The binder, an antibody Fv, covered a patch of helices and loops on a DUF3168 domain-containing protein from Actinomycetes. This surface combined exposed aspartates, a hydrophobic valine and leucine pair, and two adjacent glycines followed by a glutamine and an arginine. All structures and binding effects described here were predicted by computation, and none was measured.

Target sequence: MPVLAAWPPAARIVGAVVDDVGTVVGETGTDLLVLLQGGQRVIRVRRIGGTDDRVTDIARIDVRVYAVDLSNAEVGSESVRQCLLSGPVATAHGVLDRAETEVGPQEVPSPDPENYRVVSATYRVSVRRR

Starting design: VH: QVQLQESGPGLVKPSETLSLTCTVSGFSISHLNLHWVRQAPGKGLEWLGVIYITEKTYYNTPFTSRLTISVDTSKNQFSLKLSSVTAADTAVYYCARDKTLYFDHWGQGTLVTVSS VL: EIVLTQSPDFQSVTPKEKVTITCRASQSVGKYLHWYQQKPDQSPKLLIKHISELQSGIPSRFSGSGSGTDFTLTINSLEAEDAATYYCQQINKGSWTFGQGTKLEIK

A model of the two together, with the target as the first chain:
């Protein structure tokens, strides 16, 4: 029996959708301070779970926005939220069919609070096989 | 579509203030850093300064006393003012967008000539 | 302050040959070293970011390498359209610096 094709990677799709809000990174920590000191917001997108109905991948996605101060991190996280909620978006990695806020933007502990602040939000993200 | 477009007078008299505007479309200027870069005729690229998303500014050392970069978020524009200009300030002026510490989009450039 | 010095300043080159341009930094720089191409009467265009990452839409004949203070842009089979001026750029603590440029002309 033929194996069904994998869904496009939901975390990469989310990263592409929010790419205008800041610098999307895949790795923890190696460039964080350099990017922040260079005036960037940094965005980390991580799949933390999910389910499927065989047609649609329904991913739980954690999006963290890093900035040198809390106000900027909060603006960035709300901008991420509005980008994701604004309906279907095609990206180079696949189509974001739909997103819902599961946990709204909230500050989370920073490993280095003197240098940056962190705002996290969680989304349910729907992606179809394509 | 990301687009940056410089505008302003092409001729400025010595000792006066050079004033340019960059109009941005395809993204909000509150999300990414914006720079001015210039190029004197026949010469290389010279970074002038940046305005960060925090509206903090940093200027190249020779320009710290003469350069002001500012932003008007309601018009999606940012501006350059360079005071006390001389013929040495004759150049093509570019605005550029900084993404992940490189310039991914540039304006078309505008020539400003400083001449009596 | 970091100074970027490119070599050569100018090179007259033959199509289909390999061309190497160097960029030397006065201090060690991280991975935020980039290469731009500028054709006559045009804005600069990003070629290579982060030392060796080819920008989308740039032909694979362009490549970058290096670390520390020494960096190289290579064009593996020069085409006539590659006649341009090439600049390296680095970023350190909010200071953005360009090399002086390397002009390539076709023989």

HC and LC mark the binder's heavy and light chains, and residues are numbered sequentially along each chain. Each mutant was made from, and compared with, the best design so far, called the parent.

## HC Lys99 to Ser

HC Lys99, in CDR-H3, lay against target Asp19, forming a salt bridge with its side chain and a hydrogen bond with its backbone. The serine mutant scored far below the parent. It could not be placed reliably on the target, but serine presumably lacked both the charge and the reach to hold the aspartate.

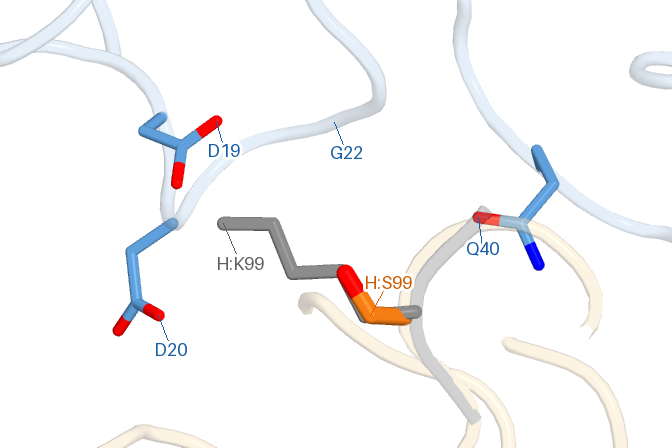
HC Lys99 (gray) to Ser (orange), overlaid on the parent's pose, with target Asp19, Asp20, Gly22 and Gln40 in blue. The close-ups each come from a single predicted structure, whose polar contacts are dashed; a bond that most other predictions lack is treated as absent in the text.

## HC Tyr52 to Asp

In CDR-H2, HC Tyr52 rested on target Gly38 and Gly39. Its mutation to aspartate was predicted to be deleterious, and the binding geometry became uncertain. Glycines leave the backbone exposed, and a flat ring probably covered it better than a small, charged group could.

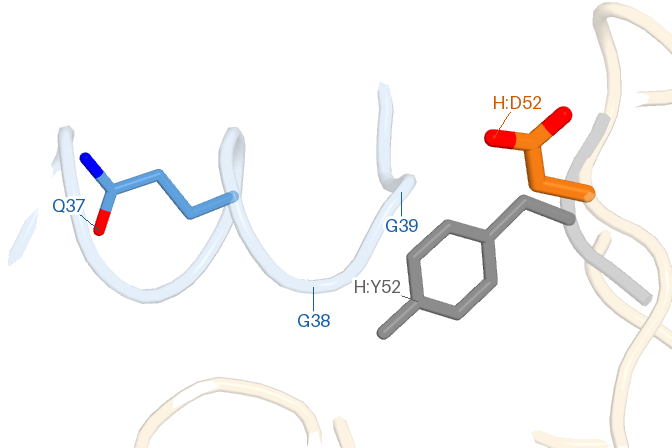
HC Tyr52 to Asp, with target Gln37, Gly38 and Gly39.

## HC Leu32 to His

HC Leu32, in CDR-H1, only grazed target Asp20. With histidine there, the design ranked higher and became the parent. The imidazole formed a hydrogen bond to target Asp20, which a leucine side chain cannot do. This apparently outweighed the loss of hydrogen bonds from HC Ser30 to target Arg41 and from HC Asn33 to target Gly39, along with the packing of HC Lys99 on target Asp19.

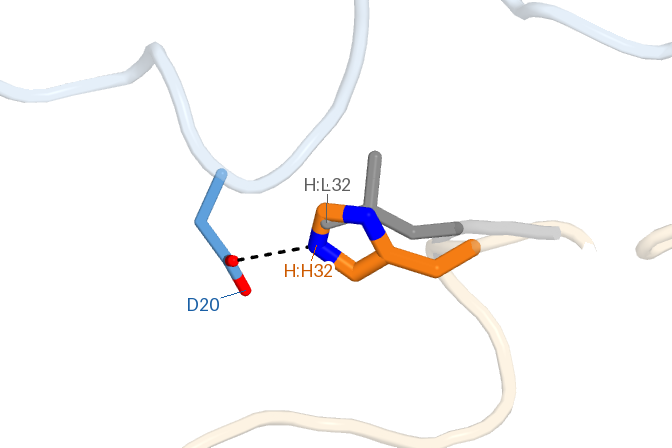
HC Leu32 to His, beside target Asp20.

## HC Asn33 to Tyr

HC Asn33 of CDR-H1 hydrogen-bonded to the backbone of target Gly38 and sat against Gly39. The predicted effect of tyrosine was strongly negative. No dependable model of the complex emerged, possibly because a large ring could not fit so near the target's backbone.

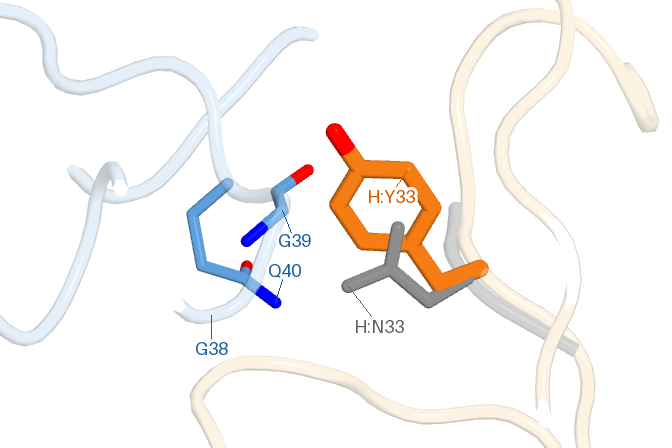
HC Asn33 to Tyr, overlaid on the parent's pose, with target Gly38, Gly39 and Gln40.

## HC His31 to Leu and LC Tyr32 to Val

HC His31 touched target Val21, while LC Tyr32, in CDR-L1, lay across target Asp31, Val34 and Leu35. The double mutant was predicted to bind much more weakly, and its position on the target was unresolved. Both mutations traded a polar ring for an aliphatic group, and their contributions could not be separated.

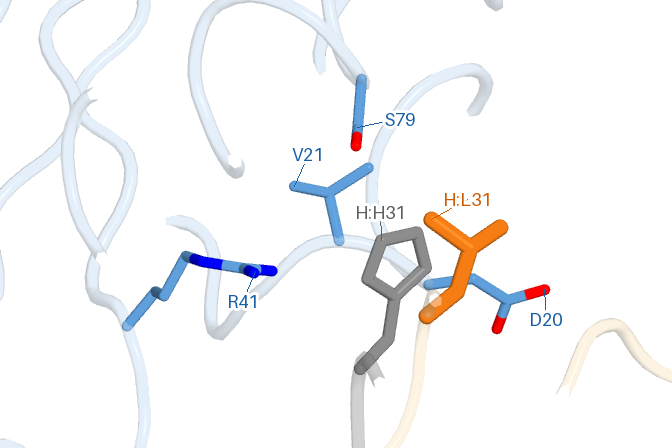
HC His31 to Leu, with target Asp20, Val21, Arg41 and Ser79.

## HC Arg97 to Asn

At the base of CDR-H3, HC Arg97 formed a salt bridge with target Asp20. The asparagine mutant ranked far lower. Its contacts could not be assigned with confidence, but a short, neutral amide was unlikely to replace that charge pair.

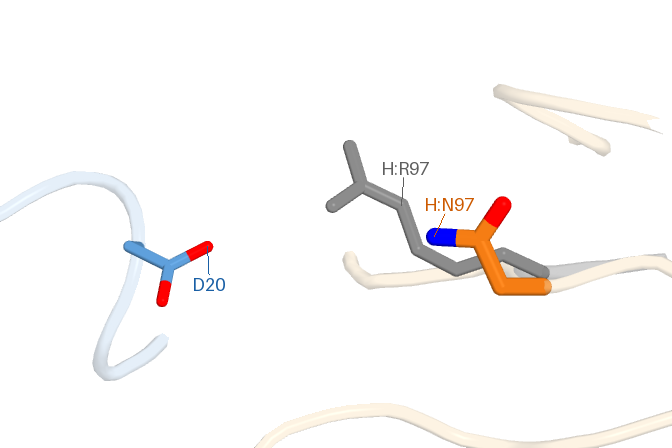
HC Arg97 to Asn, overlaid on the parent's pose, near target Asp20.

## HC Tyr52 to Asn

In this parent, HC Tyr52 covered target Gly38 and Gly39 and also hydrogen-bonded to the backbone of target Gln37. Asparagine scored far below tyrosine and gave no trustworthy pose. Since both aspartate and a neutral amide fared poorly here, loss of the ring was a likelier explanation than charge.

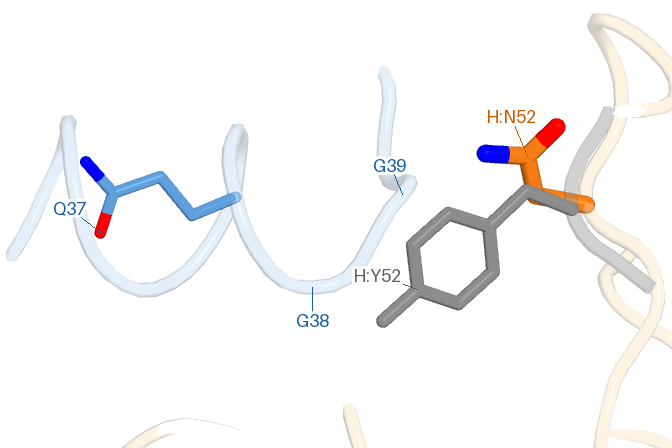
HC Tyr52 to Asn, overlaid on the parent's pose, with target Gln37, Gly38 and Gly39.

## HC Asn33 to Phe

Phenylalanine replaced HC Asn33, the residue bonded to the backbone of target Gly38 and packed against Gly39. The mutation was predicted to be highly deleterious, with no settled binding mode. Like tyrosine, phenylalanine removed the amide and added bulk, and either change could have been responsible.

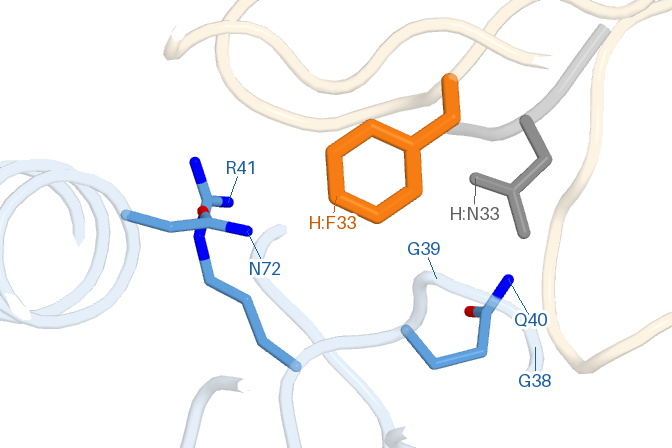
HC Asn33 to Phe, with target Gly38, Gly39, Gln40, Arg41 and Asn72.

## HC His31 to Lys

HC His31, in contact with target Val21, was changed to lysine. Much weaker binding was predicted. The complex was too uncertain to interpret, although a long, positive side chain may have been poorly suited to a site near target Arg41.

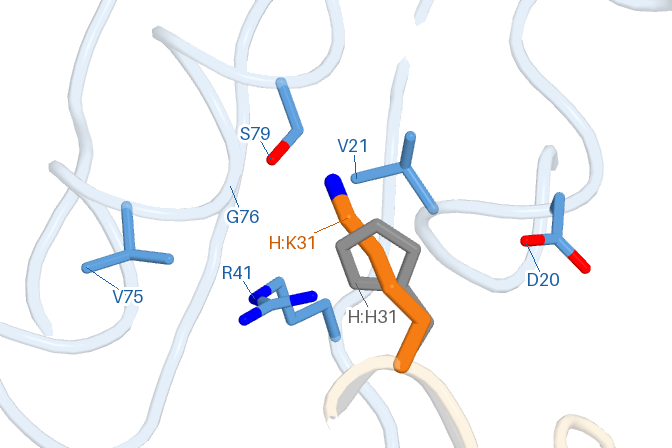
HC His31 to Lys, overlaid on the parent's pose, with target residues including Asp20, Val21 and Arg41.

## HC Ile53 to Leu

HC Ile53, in CDR-H2, packed against target Arg41 and Asn72. Its isomer leucine ranked lower. Leucine kept only the contact with target Arg41, and the backbone of HC Thr100 lost its hydrogen bond to target Gln40. New contacts joined HC His31, HC Thr54 and HC Leu101 to target Asp20, Asn72 and Val34, respectively, but did not compensate. The branching of isoleucine seemed to fit this site better.

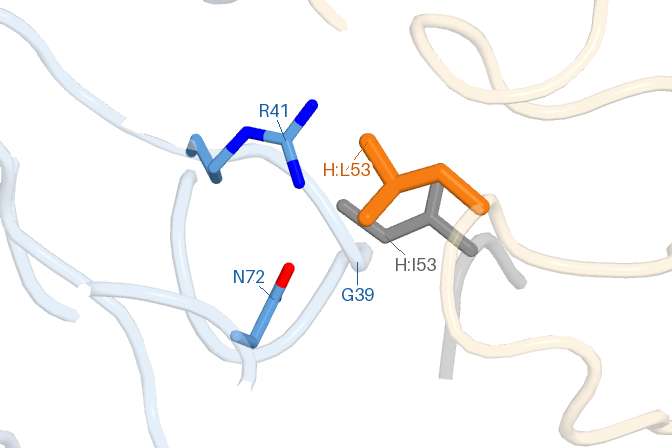
HC Ile53 to Leu, with target Gly39, Arg41 and Asn72.

## LC Tyr32 to Met

LC Tyr32, which spanned target Asp31, Val34 and Leu35, was now mutated alone. Methionine had a large negative predicted effect and left the Fv without a well-defined placement. Hydrophobicity alone appeared insufficient, as a flexible chain offers neither the broad face nor the hydroxyl of tyrosine.

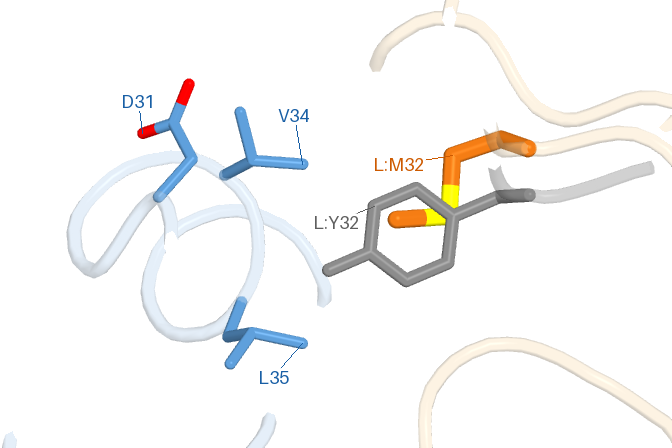
LC Tyr32 to Met, with target Asp31, Val34 and Leu35.

## HC His31 to Phe

This mutation put a different aromatic ring where HC His31 met target Val21. The mutant scored far below the parent, and its interface could not be modelled reliably. Together with the lysine result, this suggested that the site preferred a compact polar side chain.

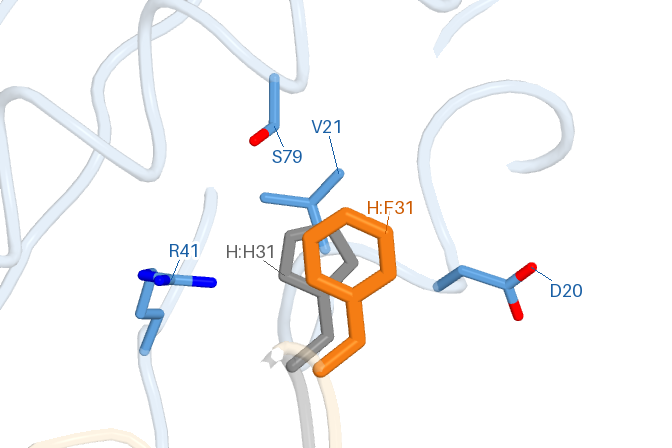
HC His31 to Phe, with target Asp20, Val21, Arg41 and Ser79.

## HC His31 to Asn and LC Lys31 to Arg

HC His31 leaned on target Val21, and LC Lys31, in CDR-L1, made only glancing contact with target Asp31. The double mutant was predicted to bind more tightly, and both mutations were carried forward.

HC Asn31 hydrogen-bonded to target Asp20 and Arg41 and packed against target Asp20 and Val21. LC Arg31 formed a salt bridge with target Asp31, and the backbone of HC Ser28 gained a hydrogen bond to target Asp20. An amide both donates and accepts hydrogen bonds, which plausibly suited a site between opposite charges, while arginine pairs well with a carboxylate. Neither mutation was tested alone, so neither could be given the credit.

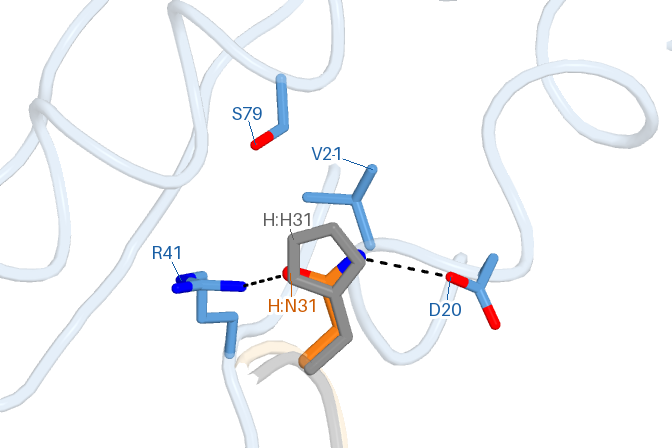
HC His31 to Asn, with target Asp20, Val21, Arg41 and Ser79.

## HC Leu34 to Arg

HC Leu34, in CDR-H1, had no consistent contact with the target. Arginine was predicted to be severely deleterious and yielded no reliable complex. Interface contacts did not explain this result. The position usually points into the antibody's core, where a charge might have disturbed the support for the loop.

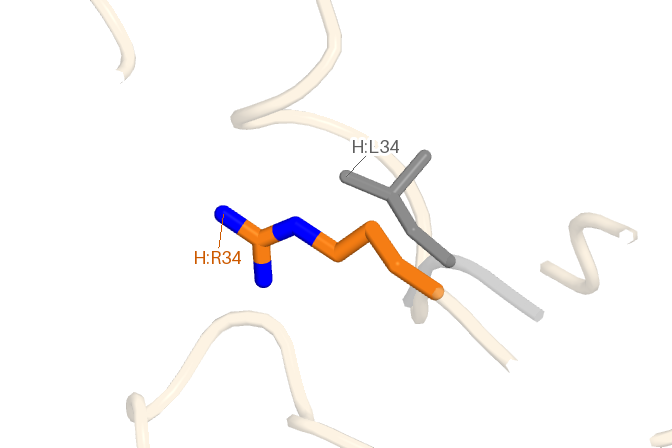
HC Leu34 to Arg, with no target residue near enough to be drawn.

## HC Leu101 to Arg

HC Leu101 of CDR-H3 nestled among target Leu35, Gly38 and Gln40. The mutant ranked lower than the parent. Arginine lay against target Val34 and Leu35 instead, and the backbone hydrogen bond from HC Thr100 to target Gln40 disappeared. Target Asp20 also lost its bond to HC Ser28 and its packing with HC Asn31. The compact, nonpolar leucine probably seated the loop better.

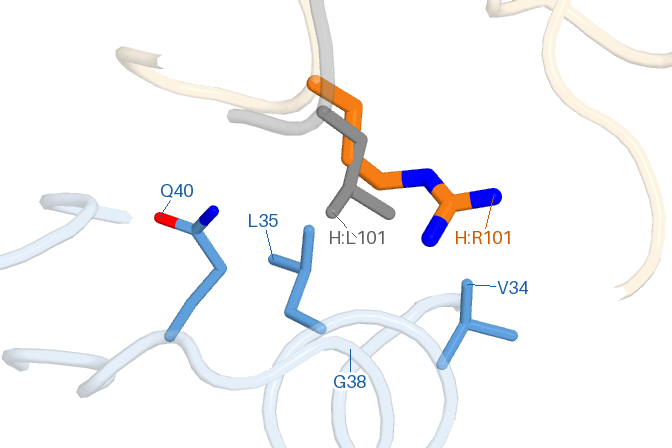
HC Leu101 to Arg, with target Val34, Leu35, Gly38 and Gln40.

## LC Ile91 to Tyr

LC Ile91, in CDR-L3, made no lasting contact with the target. The tyrosine mutant scored far above the parent and replaced it. The new ring merely brushed target Val34, Gln37 and Gly38, too lightly to explain so large a gain. It may have filled space at the interface or steadied neighboring loops.

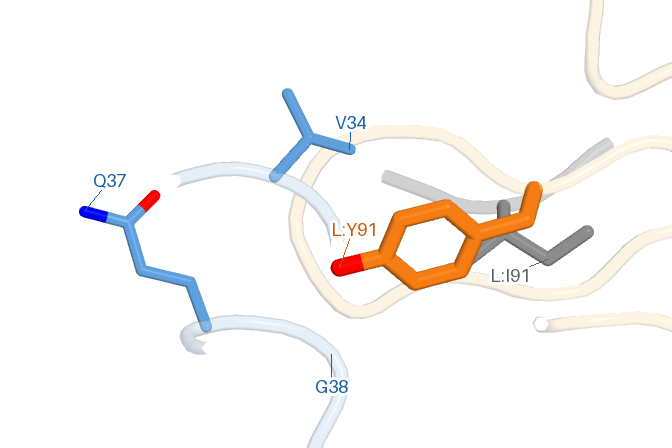
LC Ile91 to Tyr, with target Val34, Gln37 and Gly38.

## The final design and the target's preferences

The best design combined HC His31 to Asn, HC Leu32 to His, LC Lys31 to Arg and LC Ile91 to Tyr. It ranked far higher than the starting design, and its interface was predicted with confidence.

Final design: VH: QVQLQESGPGLVKPSETLSLTCTVSGFSISNHNLHWVRQAPGKGLEWLGVIYITEKTYYNTPFTSRLTISVDTSKNQFSLKLSSVTAADTAVYYCARDKTLYFDHWGQGTLVTVSS VL: EIVLTQSPDFQSVTPKEKVTITCRASQSVGRYLHWYQQKPDQSPKLLIKHISELQSGIPSRFSGSGSGTDFTLTINSLEAEDAATYYCQQYNKGSWTFGQGTKLEIK

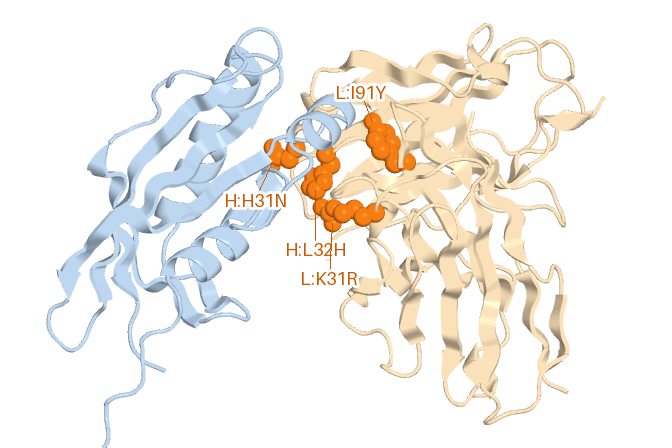
The final complex, with the target in pale blue, the binder in pale orange and side chains that differ from the start as orange spheres.

The predictions favored a positive partner for each of three target aspartates: HC Lys99 for Asp19, HC Arg97 for Asp20 and, on the evidence of a double mutant, LC Arg31 for Asp31. In CDR-H1 they favored compact hydrogen-bonding side chains, with HC Asn31 and HC His32 at target Asp20 and HC Asn33 at the backbone of target Gly38. HC Asp98 and HC Thr100 bonded to target Gln40 but were never varied.

Tyrosines were preferred at HC 52, over the target's glycine pair, at LC 32, over target Val34 and Leu35, and at LC 91, despite its light contact. The branched hydrophobic residues HC Ile53 and HC Leu101 completed the packing. The changes to avoid, by these predictions, were removing the CDR-H3 salt bridges or the contacting tyrosine rings, placing bulky residues at HC 31 or HC 33, shifting the branch at HC 53, and substituting arginine for leucine at HC 34 or HC 101.